User: A loop tyrosine, just beyond a helix rich in arginine and asparagine, marks this site on a bacterial CdiA-CT RNase A domain-containing protein from Streptosporangiaceae.

The target sequence: MPNGILRWEDPAPVKTPTNKEYEPIAAELQKNPNRWAVVAETPDTPEGRRDANRLYNAVKNGYRGFRNDDSGTFQAVTRTITKDGGGKAVLVHVQYVPR

The starting antibody Fv, heavy-chain and light-chain variable domains: VH: QVQLVQSGAEVKKPGSSVKVSCKASGYTSGDYQIHWVRQAPGQGLEWIGYIVFYNGLTEYNQKFKDKATITADESTNTAYMELSSLRSEDTAVYYCARNKVGLPYWGQGTLVTVSS VL: DIQMTQSPSTLSASVGDRVTITCSASSSIDGAHWYQQKPGKAPKLLIYTTNNLQSGVPARFSGSGSGTEFTLTISSLQPDDFATYYCHQTYSEPYTFGQGTKVEVK

In silico complex, binder last:
């Protein structure tokens, strides 16, 4: 059994494998807080809706470059629009709200 | 505050179907998703799928894609899950939950019992 | 599919104990959530995105981890904390839960 402290030592940092796919977008939004931006537009097709929804989920969960914590959060909404010519699209709007 | 109220317990025979409802009340701004999660007796939680309430987009766990059909009625703020071709192993409590970060809002659960 | 594997499956503890529950993801994810469930009740979110305490959850609960390894810690177990705990990932569909850890009276 030890009879005292061997040494004062900080634990080594845990390496964090982080997906940074959206980090440039997140950084730009952080520079412009409380402002909605259109970050994606997809066709209103099954594949396009899935792509839009994956971005929405990444924002809401704070993943792939969107970090939600006590200093601030990213918010997202989707909107289906009718484009010129009658085709439909899905927009993903994102903003950063500091705390 | 968000509340989710589910329909009551059901007893069903094998081969039949059941439709569970989940009525959302309280304020929710913009888009949200209603998730469905099952829990067999004495077992853990299993994610079934969700619906994006605003536009009706659905995503399913592939395990349940031929078992569950998730729908919503925006005018009544109600989501539904229909389970088809019921078997005894479909006996479980079925929860609905609303997203934010993670799933902070849950319905009370609906027990579906499938027995002959 | 990303599997979430909790350890231990059952944990016997006394009031006042420090309790640690671990969750391993089969591939790297950006965060995990933790839920508490009591018999006959719906799950209750405790921790979202690894280390963020949900509103109304006591400060004795905390989370940590990254990549594939995540932990839930209860710094001083209280009588209200005897329950089953689940980790959960919403990084990649299907959104999977851990199998659960039952914390019971020693």
């Amino acid at each position: 059994m030890p009879n005292g402290i061997l040494r004062w030592e900080d634990p080594a940092p845990v390496k964090t494998p982080t997906n940074k796919e959206y980090e440039p977008i997140a950084a730009e939004l952080q520079k412009n807080p409380n402002r909605w931006a259109v970050v994606a537009e997809t066709p209103d097709t099954p594949e396009g809706r899935r792509d839009a929804n994956r971005l929405y989920n990444a924002v809401k969960n704070g993943y792939r470059g969107f970090r939600n914590d006590d200093s601030g959060t990213f918010q997202a909404v989707t909107r289906t629009i009718t484009k010129d010519g009658g085709g439909k699209a899905v927009l993903v709007h994102v903003q950063y709200v500091p705390r | 505050q968000v509340q989710l109220v589910q329909s009551g317990a059901e007893v069903k025979k094998p081969g039949s179907s059941v439709k569970v409802s989940c009525k959302a009340s309280g304020y929710t701004s913009g888009d949200y998703q209603i998730h469905w999660v099952r829990q067999a007796p004495g077992q853990g939680l299993e994610w079934i799928g969700y619906i994006v309430f605003y536009n009706g987009l659905t995503e399913y766990n592939q395990k349940f894609k031929d078992k569950a059909t998730i729908t919503a009625d925006e005018s009544t703020n109600t989501a539904y899950m229909e389970l088809s071709s019921l078997r005894s192993e479909d006996t479980a409590v079925y929860y609905c939950a609303r997203n934010k970060v993670g799933l902070p809002y849950w319905g009370q659960g609906t027990l579906v019992t499938v027995s002959s | 599919d990303i599997q979430m594997t909790q350890s231990p499956s059952t944990l016997s503890a006394s009031v006042g104990d420090r309790v640690t529950i671990t969750c391993s993801a089969s591939s790297s994810i950006d965060g995990a959530h933790w839920y508490q469930q009591k018999p006959g009740k719906a799950p209750k979110l405790l921790i979202y995105t690894t280390n963020n305490l949900q509103s109304g959850v006591p400060a004795r609960f905390s989370g940590s981890g990254s990549g594939t390894e995540f932990t839930l810690t209860i710094s001083s177990l209280q009588p209200d904390d005897f329950a089953t705990y689940y980790c959960h990932q919403t990084y990649s569909e299907p959104y999977t839960f851990g199998q659960g850890t039952k914390v019971e009276v020693k």

How do they meet?

Reply: All structures and outcomes here come from predicted complexes and their scoring, not from measurement. Numbering is sequential along each chain, with no antibody scheme.

The heavy-chain loops cover the target's helix at R49, R50, N53, Y56 and N57, and its strand at V77 to R79. The light-chain loops gather around target N61, Y63 and R64 and reach N19. This design begins as the current lead.

User: What does the opening round do, with heavy-chain N55->F and L57->R?

Reply: The pair is far inferior by the score. In CDR-H2, N55 only grazes target T80, while L57 rests against target R49 and N53. The variant cannot be placed reliably, so its contacts are unknown. An arginine might be repelled by this positive stretch of helix, but the phenylalanine could also contribute.

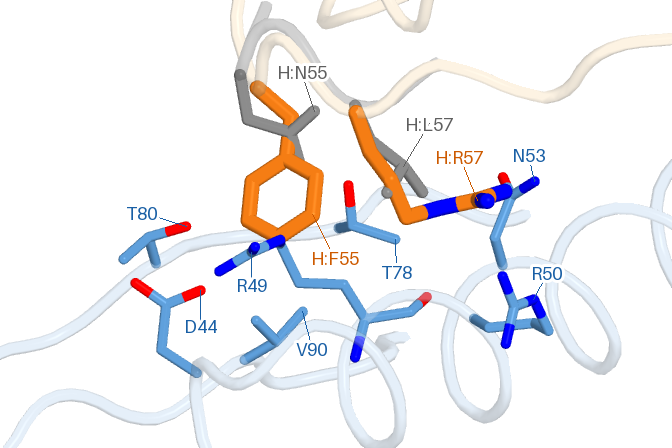
Heavy-chain L57->R and N55->F are overlaid on the earlier pose near target R49, N53 and T80, with old side chains gray, new ones orange and target residues blue. Dashes in these pictures mark polar contacts in a single prediction; the text goes by what most predictions agree on, which may be fewer bonds.

User: What about light-chain D30->T and T90->Q?

Reply: By the score, this variant is far inferior. D30 in CDR-L1 hydrogen-bonds to the target backbone at N19 and R64 and lies against Y63, while T90 in CDR-L3 hydrogen-bonds to target N61. No dependable arrangement emerges afterward. A branched threonine or a longer glutamine may spoil that polar geometry.

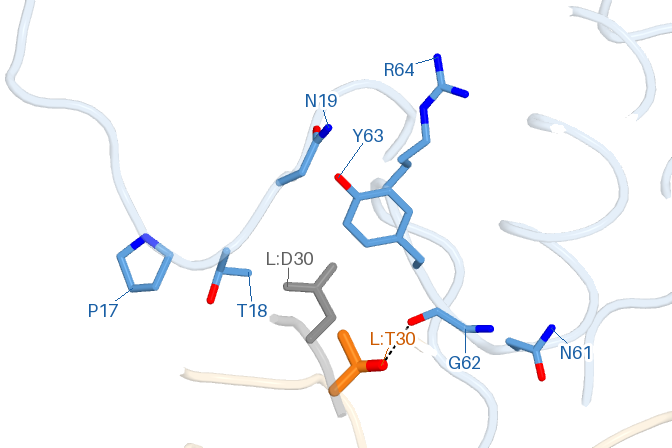
Light-chain D30->T is shown with target N19, Y63 and R64.

User: How do heavy-chain E59->W and light-chain A32->M fare?

Reply: They are inferior by the score. Heavy-chain E59 in CDR-H2 forms a salt bridge with target R50, which tryptophan cannot do. Methionine adds bulk in CDR-L1, where light-chain A32 just brushes target Y63. Either could matter, and the new binding mode is uncertain.

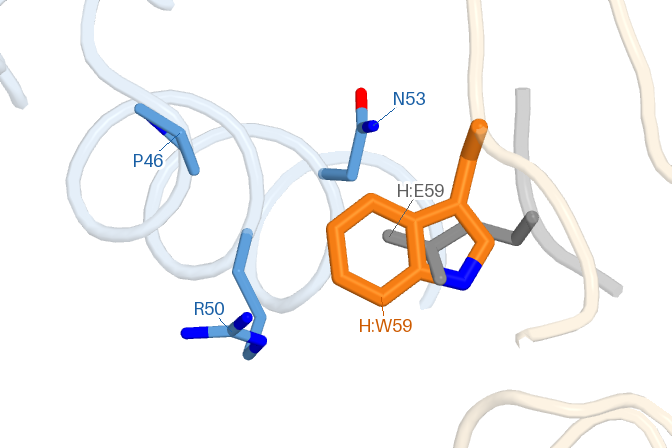
Heavy-chain E59->W appears beside target P46, R50 and N53.

User: And heavy-chain L57->Q with light-chain D30->F and N52->L?

Reply: That combination is far inferior by the score. Glutamine makes the heavy-chain contact with target R49 and N53 more polar, and phenylalanine cannot supply the side-chain hydrogen bonding of light-chain D30. Light-chain N52, in CDR-L2, has no lasting contact to lose. Without a trustworthy model of the variant, these remain possible causes.

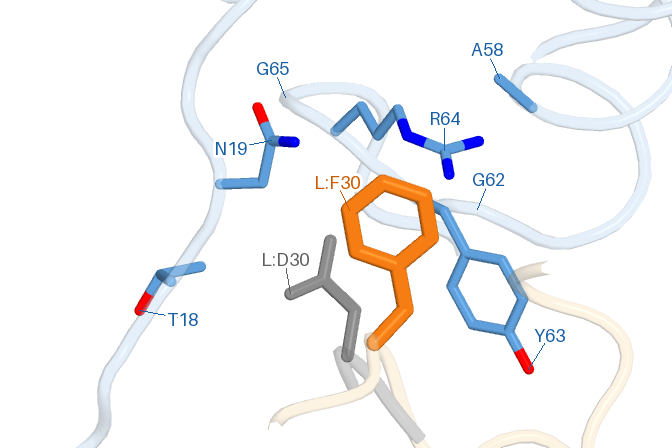
Light-chain D30->F is overlaid on the earlier pose near target N19, Y63 and R64.

User: What comes of heavy-chain G30->E and light-chain T90->N?

Reply: This design is superior by the score and becomes the current lead. In CDR-H1, G30 has no stable contact, whereas E30 forms a salt bridge with target K60. Light-chain N90 gives up the backbone hydrogen bond to target N61 but still bonds to it through its side chain, and now both bonds to and leans on Y63.

Elsewhere, the heavy-chain G102 backbone gains a bond to target N61, while light-chain G31 loses its bond to target Y63. Charge pairing and a well-placed amide are both plausible benefits, but neither is isolated.

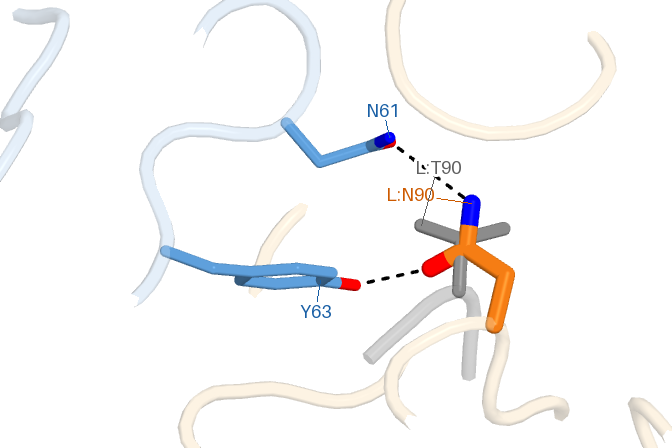
Light-chain T90->N is shown with target N61 and Y63.

User: What happens with light-chain N90->K and Y91->Q?

Reply: The result is far inferior to the current lead by the score. N90 engages target N61 and Y63, and its neighbour Y91 lies against target Y63 and R64 while hydrogen-bonding to N19 and R64. The variant's placement is unresolved. Losing the ring, or putting a long cation where a short amide fits, may disrupt this cluster.

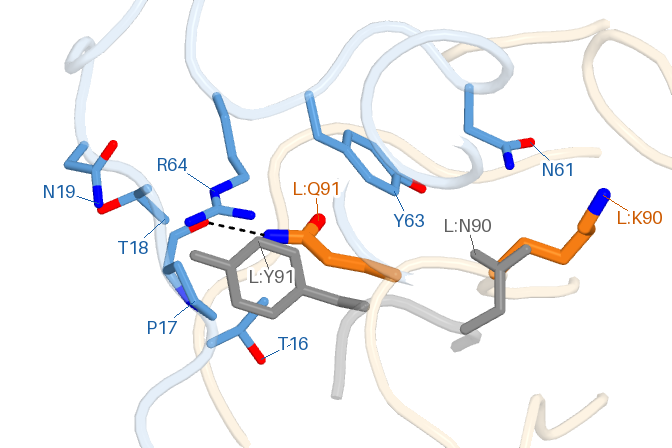
Light-chain N90->K and Y91->Q appear with target N19, N61, Y63 and R64.

User: How about heavy-chain D31->R and K100->H, plus light-chain H33->Y?

Reply: By the score, they are far inferior. Heavy-chain D31 contacts target Y56 and T78 and pairs with R79, so arginine would bring like charges together. Heavy-chain K100 only skims target K60 and N61, while light-chain H33 hydrogen-bonds to target Y63, where a larger ring might crowd. The new complex is too uncertain to tell these apart.

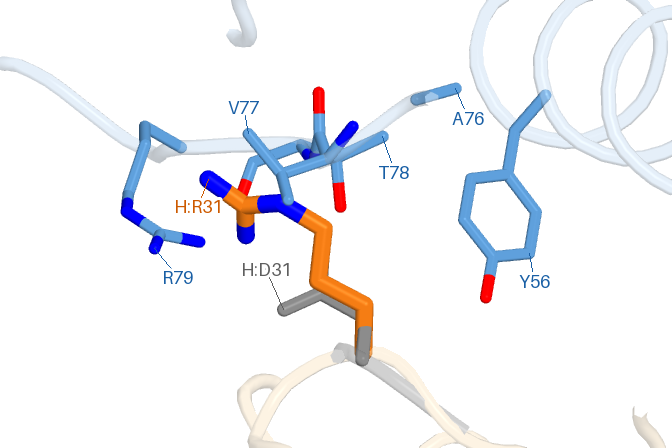
Heavy-chain D31->R is overlaid on the earlier pose near target Y56, T78 and R79.

User: What about heavy-chain Y32->F and light-chain Y91->W?

Reply: The score is about level, so neither is kept. Either ring at heavy-chain position 32 only grazes target Y56. Light-chain W91 loses the tyrosine's side-chain hydrogen bonds to target N19 and R64, but rests against N19, Y63 and R64 and keeps its backbone bond to R64. This suggests that an aromatic surface matters more here than the hydroxyl.

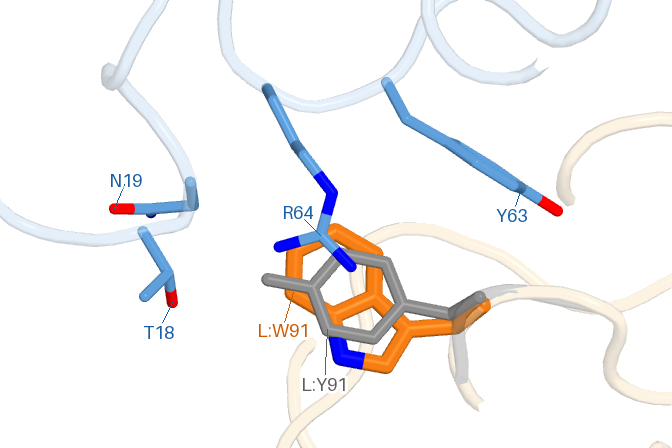
Light-chain Y91->W is shown with target N19, Y63 and R64.

User: And a round with heavy-chain D31->S and Y32->A?

Reply: It is superior by the score, and both replacements join the current lead. S31 still sits against target Y56 and hydrogen-bonds to T78, but loses the aspartate's other bonds, including the salt bridge to R79. Heavy-chain A32 has no steady contact.

Heavy-chain N55 gains a backbone bond to target R49, while heavy-chain G102 and light-chain T49 lose bonds to target N61. The contacts do not explain the gain, though smaller side chains may let CDR-H1 settle more easily.

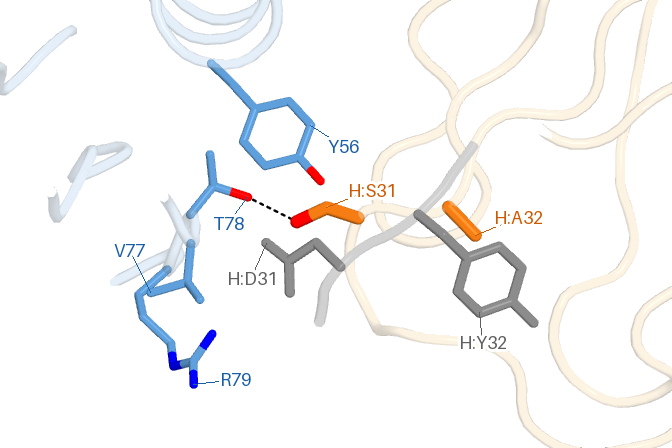
Heavy-chain D31->S and Y32->A appear with target Y56, T78 and R79.

User: What do heavy-chain T28->I, Q33->N and K100->D give?

Reply: They give a design that is superior by the score, and all are carried forward. In CDR-H3, D100 forms a salt bridge with target K60, which the like-charged lysine hardly touches. In CDR-H1, the shorter N33 preserves hydrogen bonds to target N53 and N57, and position 28 has no stable contact either way.

Heavy-chain E30 and S31 also gain bonds to the target backbone at T80 and T78, respectively, though heavy-chain Y54 loses its bond to target T78. The charge reversal is an appealing explanation, but is not tested alone.

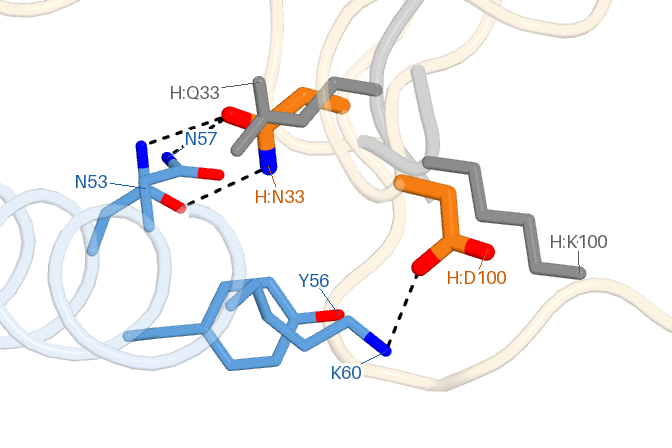
Heavy-chain Q33->N and K100->D are shown with target N53, N57 and K60.

User: How do heavy-chain S29->P and N99->S compare?

Reply: They roughly tie by the score, and the current lead stays. Neither serine nor proline at position 29 holds a target contact. In CDR-H3, N99 hydrogen-bonds to target N57, which the shorter serine scarcely reaches. Meanwhile, heavy-chain E30 gains a salt bridge with target R79, so a gain may offset a loss.

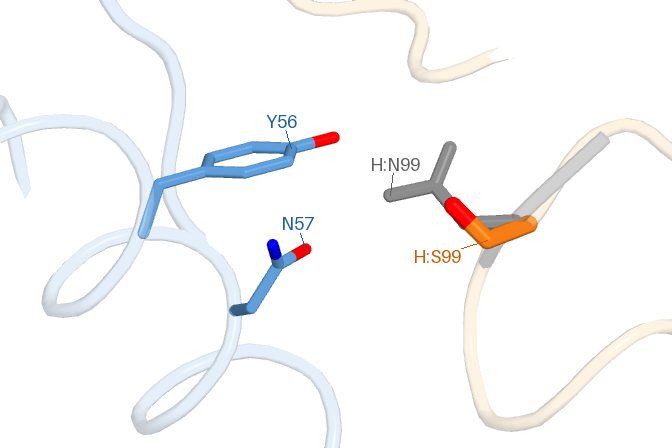
Heavy-chain N99->S appears beside target Y56 and N57.

User: What if heavy-chain S29->P comes with F53->P?

Reply: That pairing is superior by the score and becomes the current lead. Neither position contacts the target steadily, before or after. However, heavy-chain E30 trades its bond to the target T80 backbone for a salt bridge with R79, and heavy-chain Y54 regains its bond to target T78. Proline restricts the backbone, so the benefit may come from shaping CDR-H1 and CDR-H2.

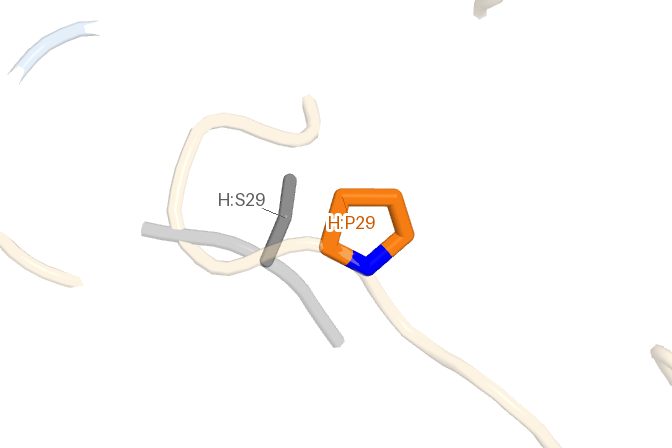
Heavy-chain S29->P is shown with no target residue close enough to draw.

User: What about heavy-chain L57->Y and light-chain D30->R?

Reply: This round is far inferior by the score. Heavy-chain L57 nestles against target R49, R50 and N53, where tyrosine may be too bulky. Light-chain D30 touches target Y63 and bonds to the R64 backbone, where another arginine could be repelled. Both are inferences, since the variant has no reliable placement.

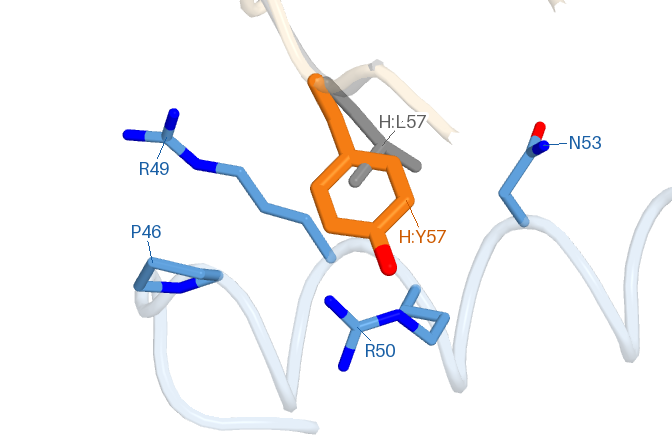
Heavy-chain L57->Y is overlaid on the earlier pose near target R49, R50 and N53.

User: And heavy-chain A32->Y and N33->Q with light-chain N90->D?

Reply: By the score, the variant is far inferior. Heavy-chain Q33 keeps the bonds to target N53 and N57, while heavy-chain Y32 lacks even the alanine's slight touch on target Y56. Light-chain D90 holds on to target Y63 but loses N61. Bonds from light-chain H33 to target N61 and heavy-chain N99 to target N57 also disappear.

Aspartate lacks asparagine's side-chain hydrogen-bond donor, which may unsettle this network, although the restored heavy-chain bulk could share the blame.

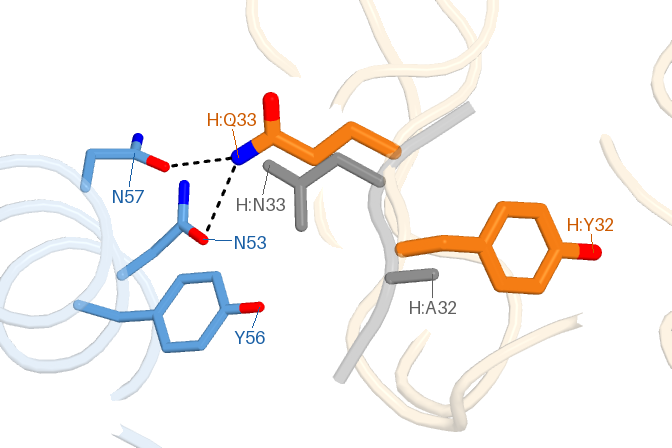
Heavy-chain N33->Q and A32->Y appear with target N53, Y56 and N57.

User: What follows from heavy-chain L57->I and light-chain G31->F?

Reply: The design is far inferior by the score. Isoleucine branches nearer the backbone than leucine and may fit less well against target R49, R50 and N53. Light-chain G31 lies just within reach of target Y63, perhaps leaving no room for a ring. The new contacts cannot be assigned with confidence.

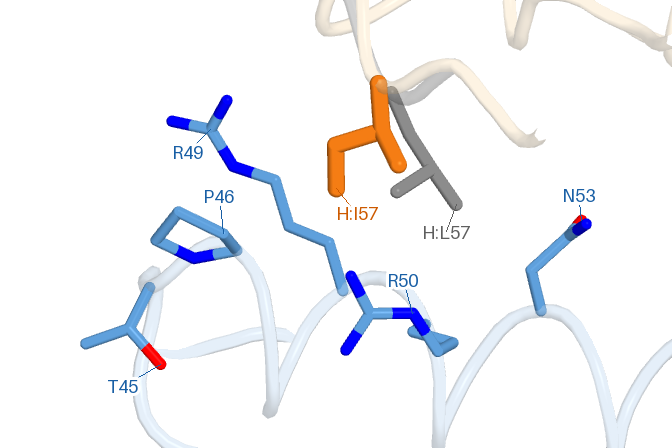
Heavy-chain L57->I is overlaid on the earlier pose near target R49, R50 and N53.

User: How about heavy-chain N99->S and light-chain S92->E?

Reply: The score is essentially unchanged, and neither is adopted. Serine again reduces the hydrogen bond with target N57 to a glancing touch. Light-chain position 92 has no lasting contact with either side chain, though light-chain Y91 gains packing against target R64. The heavy-chain N99 bond seems dispensable in these combinations.

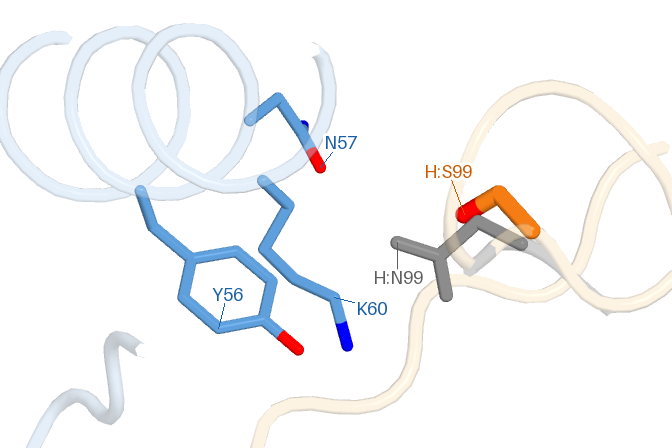
Heavy-chain N99->S is shown with target Y56, N57 and K60.

User: Which design is best overall?

Reply: It is the lead from the proline pair, far superior to the start by the score and with a confidently predicted interface. It carries heavy-chain T28->I, S29->P, G30->E, D31->S, Y32->A, Q33->N, F53->P and K100->D, plus light-chain T90->N.

Its sequence: VH: QVQLVQSGAEVKKPGSSVKVSCKASGYIPESANIHWVRQAPGQGLEWIGYIVPYNGLTEYNQKFKDKATITADESTNTAYMELSSLRSEDTAVYYCARNDVGLPYWGQGTLVTVSS VL: DIQMTQSPSTLSASVGDRVTITCSASSSIDGAHWYQQKPGKAPKLLIYTTNNLQSGVPARFSGSGSGTEFTLTISSLQPDDFATYYCHQNYSEPYTFGQGTKVEVK

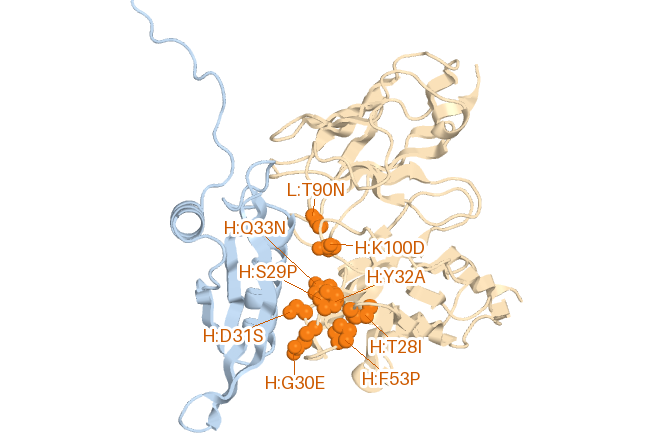
The whole final complex shows the target in pale blue and the binder in pale orange, with side chains that differ from the start as orange spheres.

User: What does this target want from a binder?

Reply: The predictions favor acidic side chains facing its positive charges: heavy-chain E30, E59 and D100 against target R79, R50 and K60, respectively, and light-chain E93 against target R54. They also favor compact polar groups, with heavy-chain S31 at target T78 and heavy-chain N33 at target N53 and N57. Around target N61, Y63 and R64, the preferred light-chain set is D30, H33, the amide of N90 and an aromatic ring at 91. Heavy-chain L57 supplies packing against the helix, while heavy-chain A32, P29 and P53 may help through loop shape.

Because replacements come in groups, individual warnings are tentative. Predicted binding falls in every variant that replaces heavy-chain L57 or light-chain D30. The predictions also argue against arginine at heavy-chain 31, long or charged side chains at light-chain 90, and added bulk at light-chain 31 to 33, beside the target's Y63.